A tryptophan, set in a helix among basic and hydrophobic side chains, was the most distinctive residue of this site. It belonged to an antitoxin Xre/MbcA/ParS-like toxin-binding domain-containing protein from Alcaligenaceae, and the binder was a nanobody. Nothing was measured in the laboratory: all structures and effects on binding were computed predictions.

Target sequence, possibly a single domain: MSTTALLEEQRRVKEIARQIFGNEQKTTRWFTTPKERFGGRSPQQMSETTEGLQQVEQLLIALQEGYF

Starting nanobody: QVQLVESGGGLVQPGGSLRLSCAASGSDFSISVMGWYRQAPGKQRELVAHIRPGGGTNYADSVKGRFTISRDNAKNTVYLQMNSLKPEDTAVYYCNERWTYDIDTDRYLPGGIDSWGQGTQVTVSS

Here is the predicted structure of the unmutated complex.
Amino acid sequence: MSTTALLEEQRRVKEIARQIFGNEQKTTRWFTTPKERFGGRSPQQMSETTEGLQQVEQLLIALQEGYF
Amino acid sequence: QVQLVESGGGLVQPGGSLRLSCAASGSDFSISVMGWYRQAPGKQRELVAHIRPGGGTNYADSVKGRFTISRDNAKNTVYLQMNSLKPEDTAVYYCNERWTYDIDTDRYLPGGIDSWGQGTQVTVSS
């Protein structure tokens, strides 16, 4: 994926999170909080690669659906 | 802990409408699956409807087609629009978390379901 395409996907995924969390403060806190499922990396750090960003989006979709 | 305040109840004739509101407050950054519940005198509290963070809904069979749950995540507020009210809808209505998302553990956990407020009374009678 090109750098421009990755940036576009990052923005799309962040917009999904904004819809879920309802404000920028909650969205930023989620993206910057390290997660055990990501080996101690935050969703923001994971989003720096195509594969990591796909994992972040999958987690957001699960949250949107209320899965455990 | 999230604090929940219900409002909008009252006395209404059969066939009437009411809109309930539930304002959530606190420092909780988690996303919750929110529910409206009701309890009539002498009966067990029952789930009326719930709404997920993304807006998906589920309803008890007794209220489908008549009640609508909605949410405004920016205002931390959940609503219950109640139309075509019947005497059997008479109850105290409560809002509570069914599940809450914990950012640190990435899990939905049981919400504040053991901590009920006073609720808001809905009475449907002629």
């Amino acid at each position: 994926m090109s750098t421009t395409a990755l940036l576009e996907e990052q923005r799309r995924v962040k917009e999904i999170a904004r819809q879920i969390f309802g404000n920028e403060q909650k969205t930023t806190r989620w993206f910057t909080t390290p997660k055990e499922r990501f080996g101690g990396r935050s969703p923001q750090q994971m989003s720096e690669t195509t594969e990591g960003l796909q994992q972040v989006e999958q987690l957001l979709i699960a949250l949107q659906e209320g899965y455990f | 802990q999230v604090q929940l305040v219900e409002s909008g109840g009252g006395l209404v004739q059969p066939g009437g409408s009411l809109r309930l509101s539930c304002a959530a407050s606190g420092s909780d950054f988690s996303i919750s699956v929110m529910g409206w519940y009701r309890q009539a005198p002498g009966k067990q509290r029952e789930l009326v409807a719930h709404i997920r963070p993304g807006g998906g809904t589920n309803y008890a069979d007794s209220v489908k087609g008549r009640f609508t749950i909605s949410r405004d995540n920016a205002k931390n507020t959940v609503y219950l629009q109640m139309n075509s009210l019947k005497p059997e809808d008479t109850a105290v209505y409560y809002c509570n978390e069914r599940w809450t998302y914990d950012i640190d553990t990435d899990r939905y956990l049981p919400g504040g379901i053991d901590s009920w407020g006073q609720g808001t009374q809905v009475t449907v009678s002629s």

Numbering ran sequentially along each chain, not by an antibody scheme. Initially, the binder's CDR1 lay against the target's Phe21, CDR2 met Gln64 and Glu65, and CDR3 stretched from that tryptophan, Trp30, to the target's tail. Each round mutated the binder and was compared with the baseline, the best design so far.

Round 1 made the CDR3 mutation Tyr108→Trp. The tyrosine had hydrogen-bonded to the backbone of the target's Leu63 and rested on Gly66 and Tyr67. The modelled interface improved, and this became the baseline. Tryptophan contacted all three target residues and hydrogen-bonded to Tyr67's backbone, while the binder's Pro53 gained contact with the target's Gln64. The larger ring probably covered this surface better.

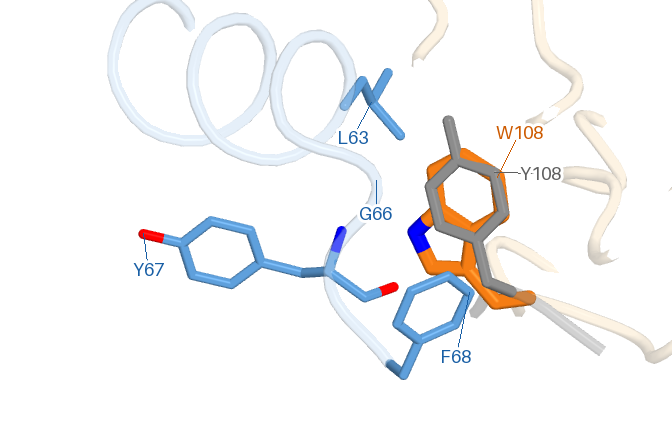
Tyr108→Trp beside the target's Leu63, Gly66 and Tyr67, with the old side chain gray, the new one orange and target residues blue. Only one of the repeated predictions is pictured each time, with dashes for its possible hydrogen bonds; the text counts only contacts that most of the models share.

Round 2 tried Trp108→Asp, replacing the ring that lay on the target's Leu63, Gly66 and Tyr67. This was expected to hurt badly. No reliable pose emerged, plausibly because a small carboxylate covers little nonpolar surface and is costly to bury.

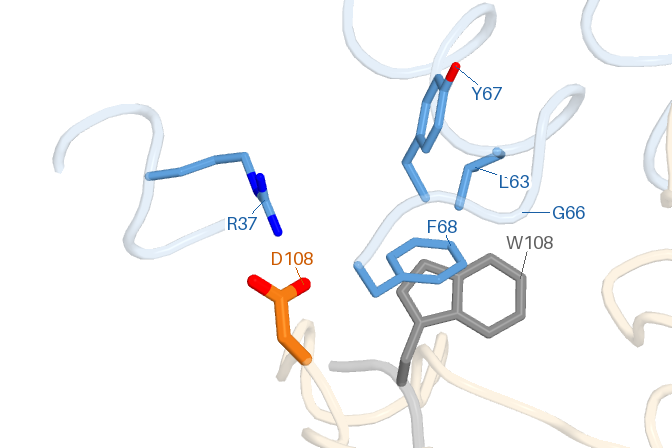
Trp108→Asp near the target's Arg37, Leu63 and Tyr67.

In round 3, Ile103→Leu altered a CDR3 residue touching the target's Phe21, Arg29 and Trp30. Predicted affinity was essentially unchanged, so the baseline stayed. Leucine kept Arg29 and Trp30 but left Phe21, and the binder's Trp108 lost its hydrogen bond. The two similarly hydrophobic isomers seemed interchangeable here.

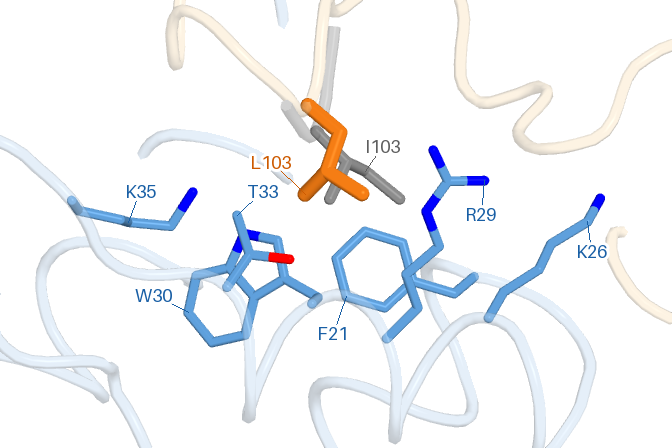
Ile103→Leu with the target's Phe21, Arg29 and Trp30.

Round 4 combined Ser30→Val, Ile103→Leu and Asp114→Tyr. The CDR1 serine had grazed the target's Phe21 and Lys26, the isoleucine had touched Phe21, Arg29 and Trp30, and the CDR3 aspartate had no lasting contact. Together they were expected to enhance affinity, and all three were carried forward.

Of the new residues, only Leu103 held a steady contact, with the target's Phe21. Elsewhere, the backbone of the binder's Asp28 bonded to the target's Lys26 and Trp108 reached the target's Ala62, although the binder's Tyr101 lost some contacts. A subtle reseating may have helped, but no single mutation could be credited.

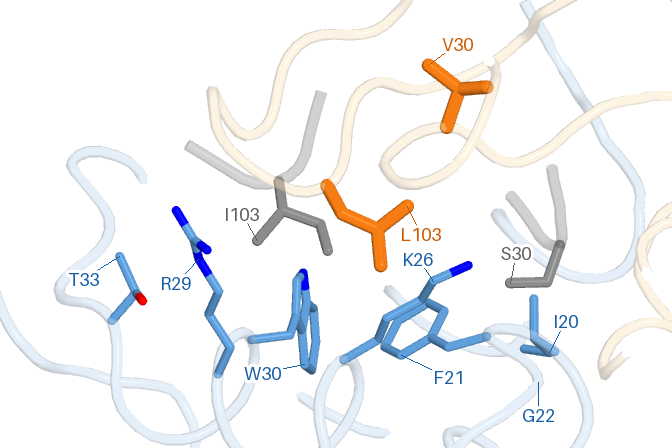
Ile103→Leu and Ser30→Val near the target's Phe21, Lys26 and Trp30.

Round 5 introduced Trp99→Asp at a CDR3 position that by then had no persistent target contact. The modelled interface was about as good as before, and the mutation was not kept. Aspartate also stayed clear of the target, which probably explained the tolerance.

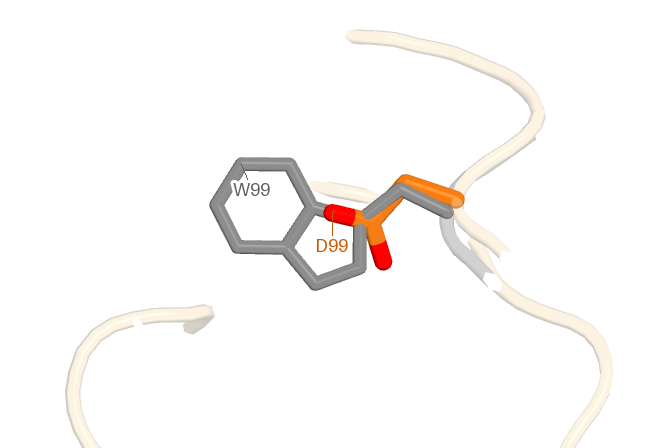
Trp99→Asp, with no target residue near enough to draw.

Round 6 reversed a CDR3 charge with Arg98→Glu, where arginine had only brushed the target's Phe68. The modelled interface deteriorated sharply. Glutamate made no steady contact, and despite some new contacts with the target's tail, the binder lost its Asp28 bond to Lys26 and its Trp108 contact with Ala62. Arginine's slight contact could not explain this; it may have supported the loop's shape or supplied a useful charge.

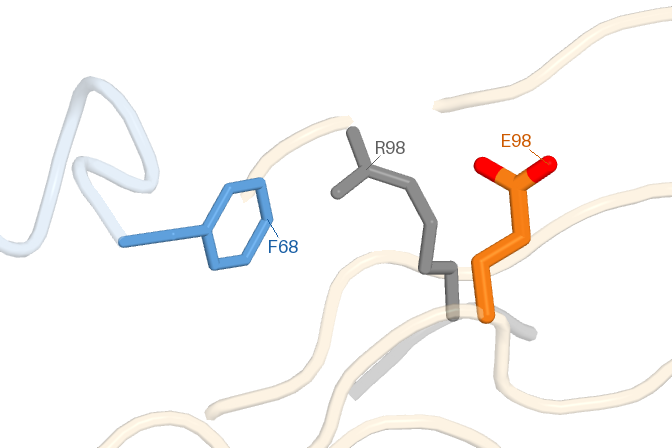
Arg98→Glu beside the target's Phe68.

In round 7, Asp106→Glu lengthened a CDR3 residue that lay against the target's Lys35 and formed a salt bridge with Arg37. The mutation was expected to reduce affinity greatly. No dependable pose was found. Since the charge was preserved, the extra methylene probably misplaced the carboxylate or disturbed the loop.

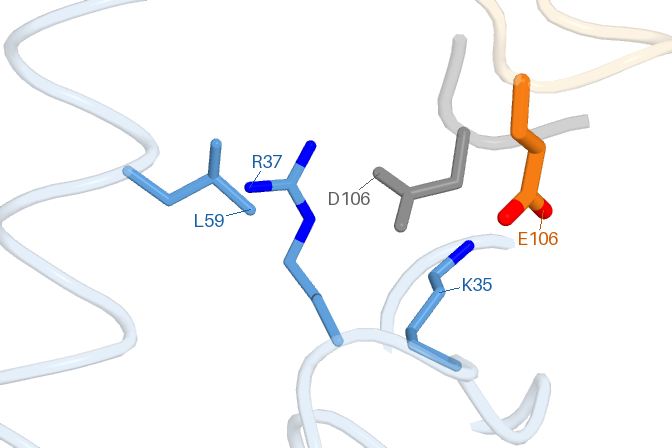
Asp106→Glu, overlaid on the baseline pose, with the target's Lys35 and Arg37.

Round 8 brought together Arg98→Glu, Trp99→Asp and Thr105→Ser in CDR3. Of the original residues, only arginine had touched the target, lightly at Phe68. The combination was expected to hurt severely. None of the replacements made steady contact, and the links to the target's Lys26 and Ala62 again disappeared. Arg98→Glu was the likely cause, having done similar damage alone.

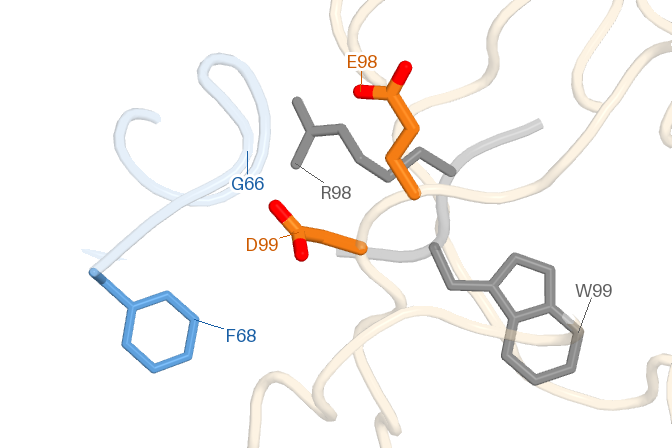
Arg98→Glu and Trp99→Asp near the target's Gly66 and Phe68.

Round 9 applied Asp28→Tyr in CDR1 with Arg52→His and Gly54→His in CDR2. Asp28 and Gly54 had made backbone hydrogen bonds to the target's Lys26 and Gln64, respectively, and Arg52 a salt bridge with Glu65. A steep fall in affinity was expected, and the model settled on no clear pose. Histidine is shorter than arginine, usually neutral, and far bulkier than glycine, but the three effects could not be separated.

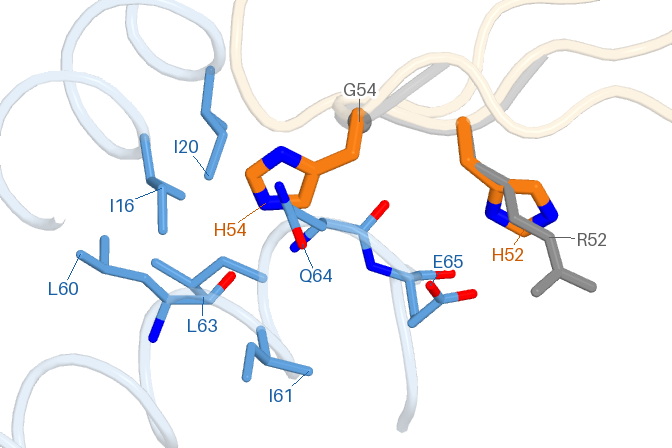
Arg52→His and Gly54→His, overlaid on the baseline pose, near the target's Gln64 and Glu65.

Round 10 tested Thr100→Leu, Leu103→Ile and Trp108→Ile. These CDR3 residues had touched, in order, the target's Gly66, its Phe21, and its Ala62, Leu63 and Phe68. The modelled interface deteriorated. Ile103 made wider contacts, including the target's Arg29 and Trp30, but Leu100 made no steady ones and Ile108 retained only Phe68. Lost coverage near the target's tail may have outweighed the gains.

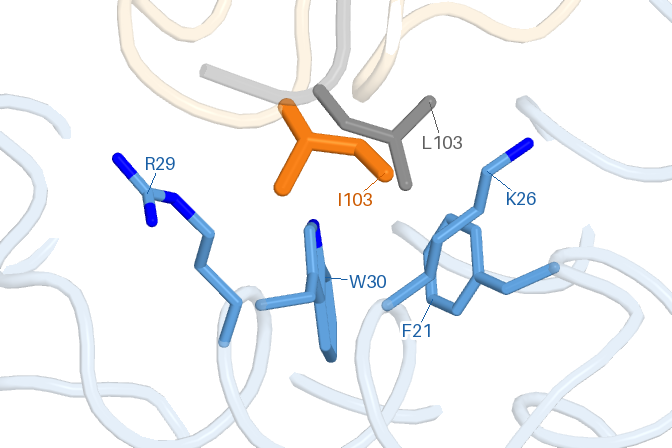
Leu103→Ile among the target's Phe21, Lys26, Arg29 and Trp30.

In round 11, Arg52→Leu replaced the CDR2 residue paired with the target's Glu65. This was expected to reduce affinity substantially. Leucine still touched the glutamate but could form no salt bridge, and the binder shifted, losing contacts at the target's Phe21 and Lys26. The charge pair apparently helped position the whole nanobody.

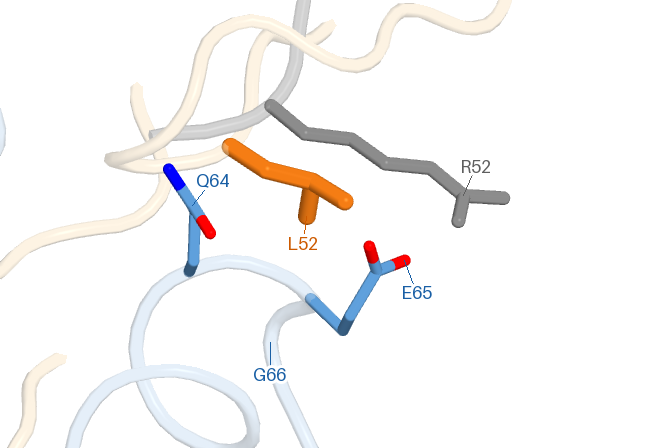
Arg52→Leu beside the target's Gln64, Glu65 and Gly66.

Round 12 joined Pro53→His, Leu103→Trp and Trp108→Tyr. The CDR2 proline had rested on the target's Gln64 and Gly66, the leucine on Phe21, and the tryptophan on Ala62, Leu63 and Phe68. The set was expected to hurt greatly, and no trustworthy pose resulted. Tyr108 had been workable in the starting design, so losing proline's rigidity or crowding position 103 may have contributed.

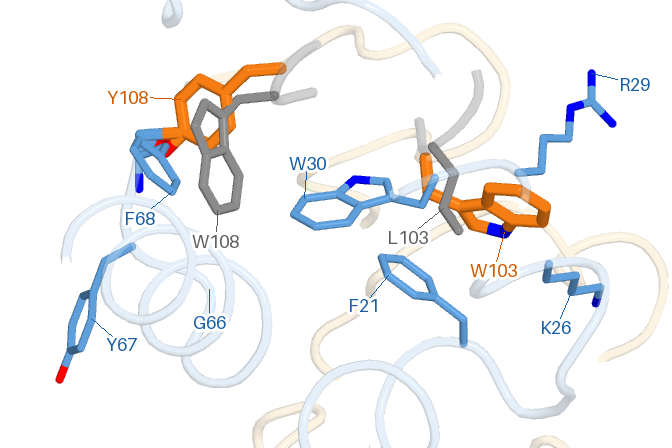
Leu103→Trp and Trp108→Tyr near the target's Phe21, Trp30 and Tyr67.

Round 13 comprised Asp28→Trp, Pro53→Asn and Trp108→Tyr. The original residues had met the target at Lys26, at Gln64 and Gly66, and around Leu63, respectively. Expected affinity dropped heavily, with the binder's placement unresolved. Both this round and the previous one replaced Pro53 and Trp108, suggesting that the pair mattered without isolating either.

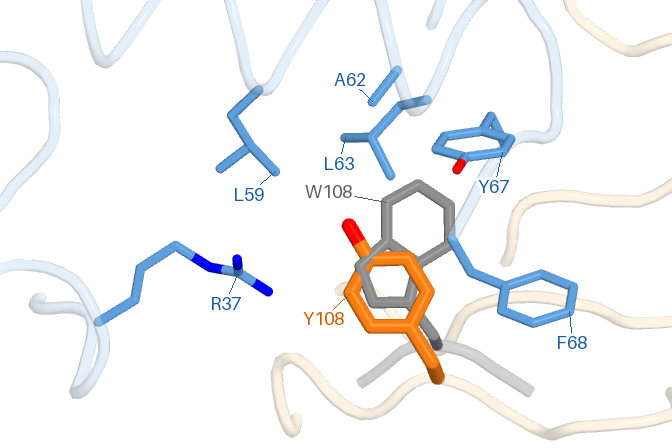
Trp108→Tyr near the target's Ala62, Leu63 and Phe68.

Round 14 made Phe29→Leu, Tyr101→Arg and Leu103→Phe. The CDR1 phenylalanine had touched the target's Arg29, the CDR3 tyrosine had hydrogen-bonded to Trp30 and leaned on Leu63, and the leucine had met Phe21. These mutations were expected to hurt considerably. No convincing pose was obtained. Adding arginine near the target's Lys35 and Arg37 was one plausible cause among the three.

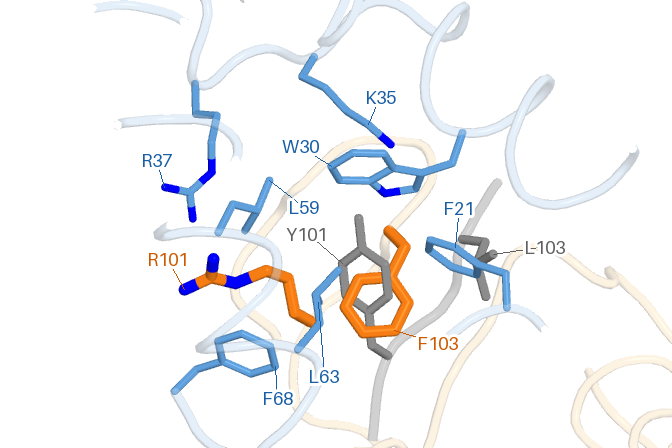
Leu103→Phe and Tyr101→Arg near the target's Phe21, Trp30, Arg37 and Leu63.

In round 15, Phe29→Trp enlarged the binder ring lying against the target's Arg29. Little change in affinity was expected, and the baseline stood. Tryptophan also reached the target's Lys26, while the binder's Ile31 left the target's Leu63. Either ring seemed to suit these long basic side chains.

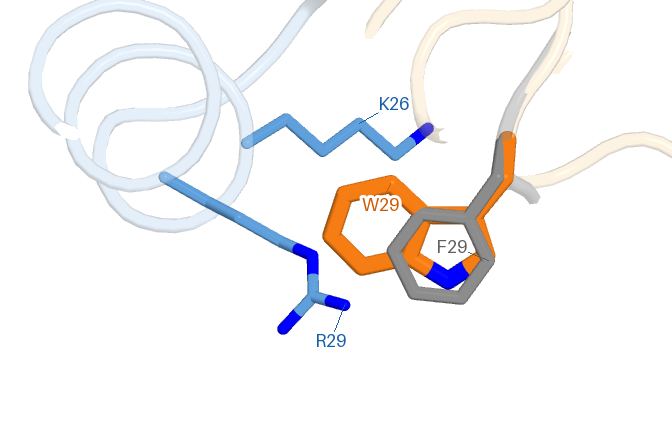
Phe29→Trp against the target's Lys26 and Arg29.

Round 16 tried Arg98→Asn, putting a neutral amide where arginine had skimmed the target's Phe68. The modelled interface deteriorated markedly. Asparagine had no lasting contact, and the links to the target's Lys26 and Ala62 vanished, as with glutamate. Losing arginine, rather than adding negative charge, therefore seemed to be the problem.

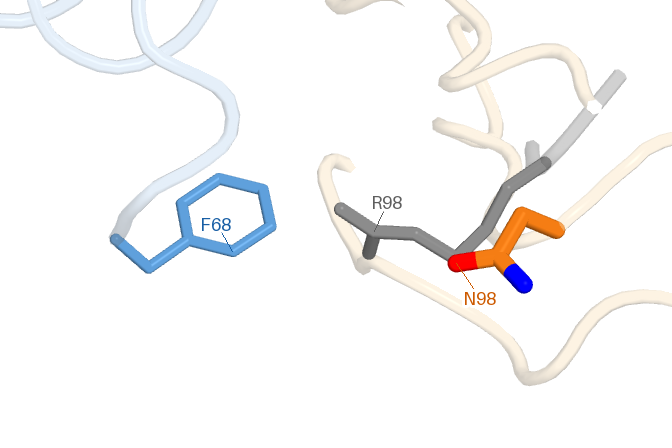
Arg98→Asn beside the target's Phe68.

Round 17 examined Tyr101→Asn, at the residue bridging the target's Trp30 and Leu63. A large reduction in affinity was expected, and the pose became uncertain. Asparagine can form hydrogen bonds, but probably lacked the reach and aromatic surface to serve both partners.

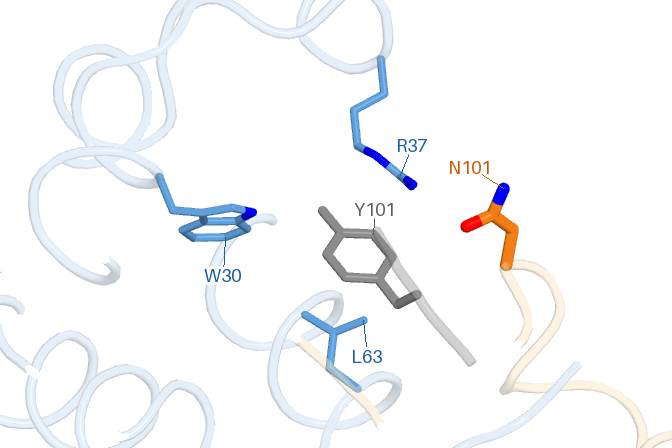
Tyr101→Asn, overlaid on the baseline pose, with the target's Trp30, Arg37 and Leu63.

Round 18 introduced Pro110→Gly, at a CDR3 residue without steady target contact. It was expected to help and was kept. Glycine only grazed the target's Phe68, too little to explain the gain. A freer backbone may have let the loop settle more comfortably.

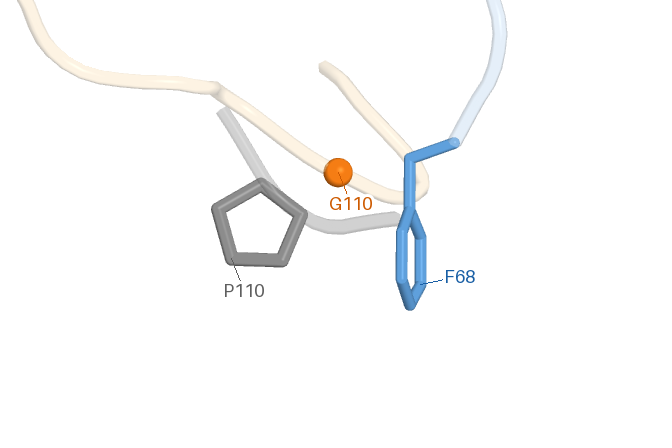
Pro110→Gly near the target's Phe68.

That design was the best overall, carrying Ser30→Val, Ile103→Leu, Tyr108→Trp, Pro110→Gly and Asp114→Tyr. Its modelled interface was much improved over the start, though predicted with only moderate confidence.

Final nanobody: QVQLVESGGGLVQPGGSLRLSCAASGSDFVISVMGWYRQAPGKQRELVAHIRPGGGTNYADSVKGRFTISRDNAKNTVYLQMNSLKPEDTAVYYCNERWTYDLDTDRWLGGGIYSWGQGTQVTVSS

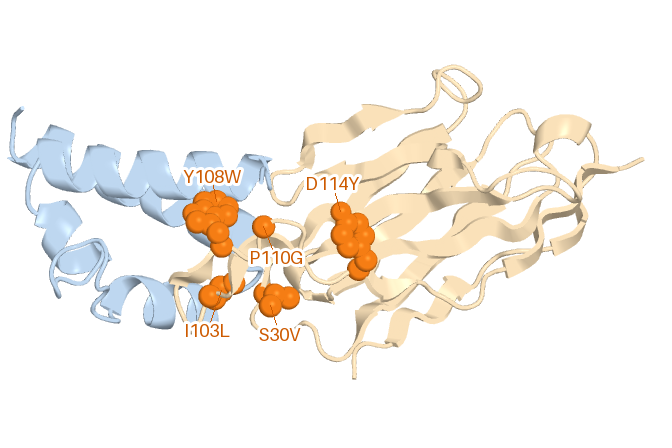
The final complex, with the target pale blue, the binder pale orange and side chains differing from the start as orange spheres.

The predictions favored two binder aromatics around the target's Leu63: tryptophan at 108, also covering Ala62, and tyrosine at 101, also bonding to Trp30. They favored two well-placed charge pairs, the binder's Arg52 with the target's Glu65 and the binder's Asp106 with the target's Arg37. Leucine or isoleucine suited binder position 103 near the target's Phe21, and either aromatic tested suited binder position 29. Away from the main contacts, they favored arginine at 98 and glycine at 110, while 99 tolerated change.

The predictions argued against small polar replacements for Tyr101 or Trp108, against lengthening Asp106, and against removing Arg52 or Arg98. Replacing Pro53, Gly54 or Asp28, or enlarging residue 103, also looked risky, although those binder mutations were tested only in combinations.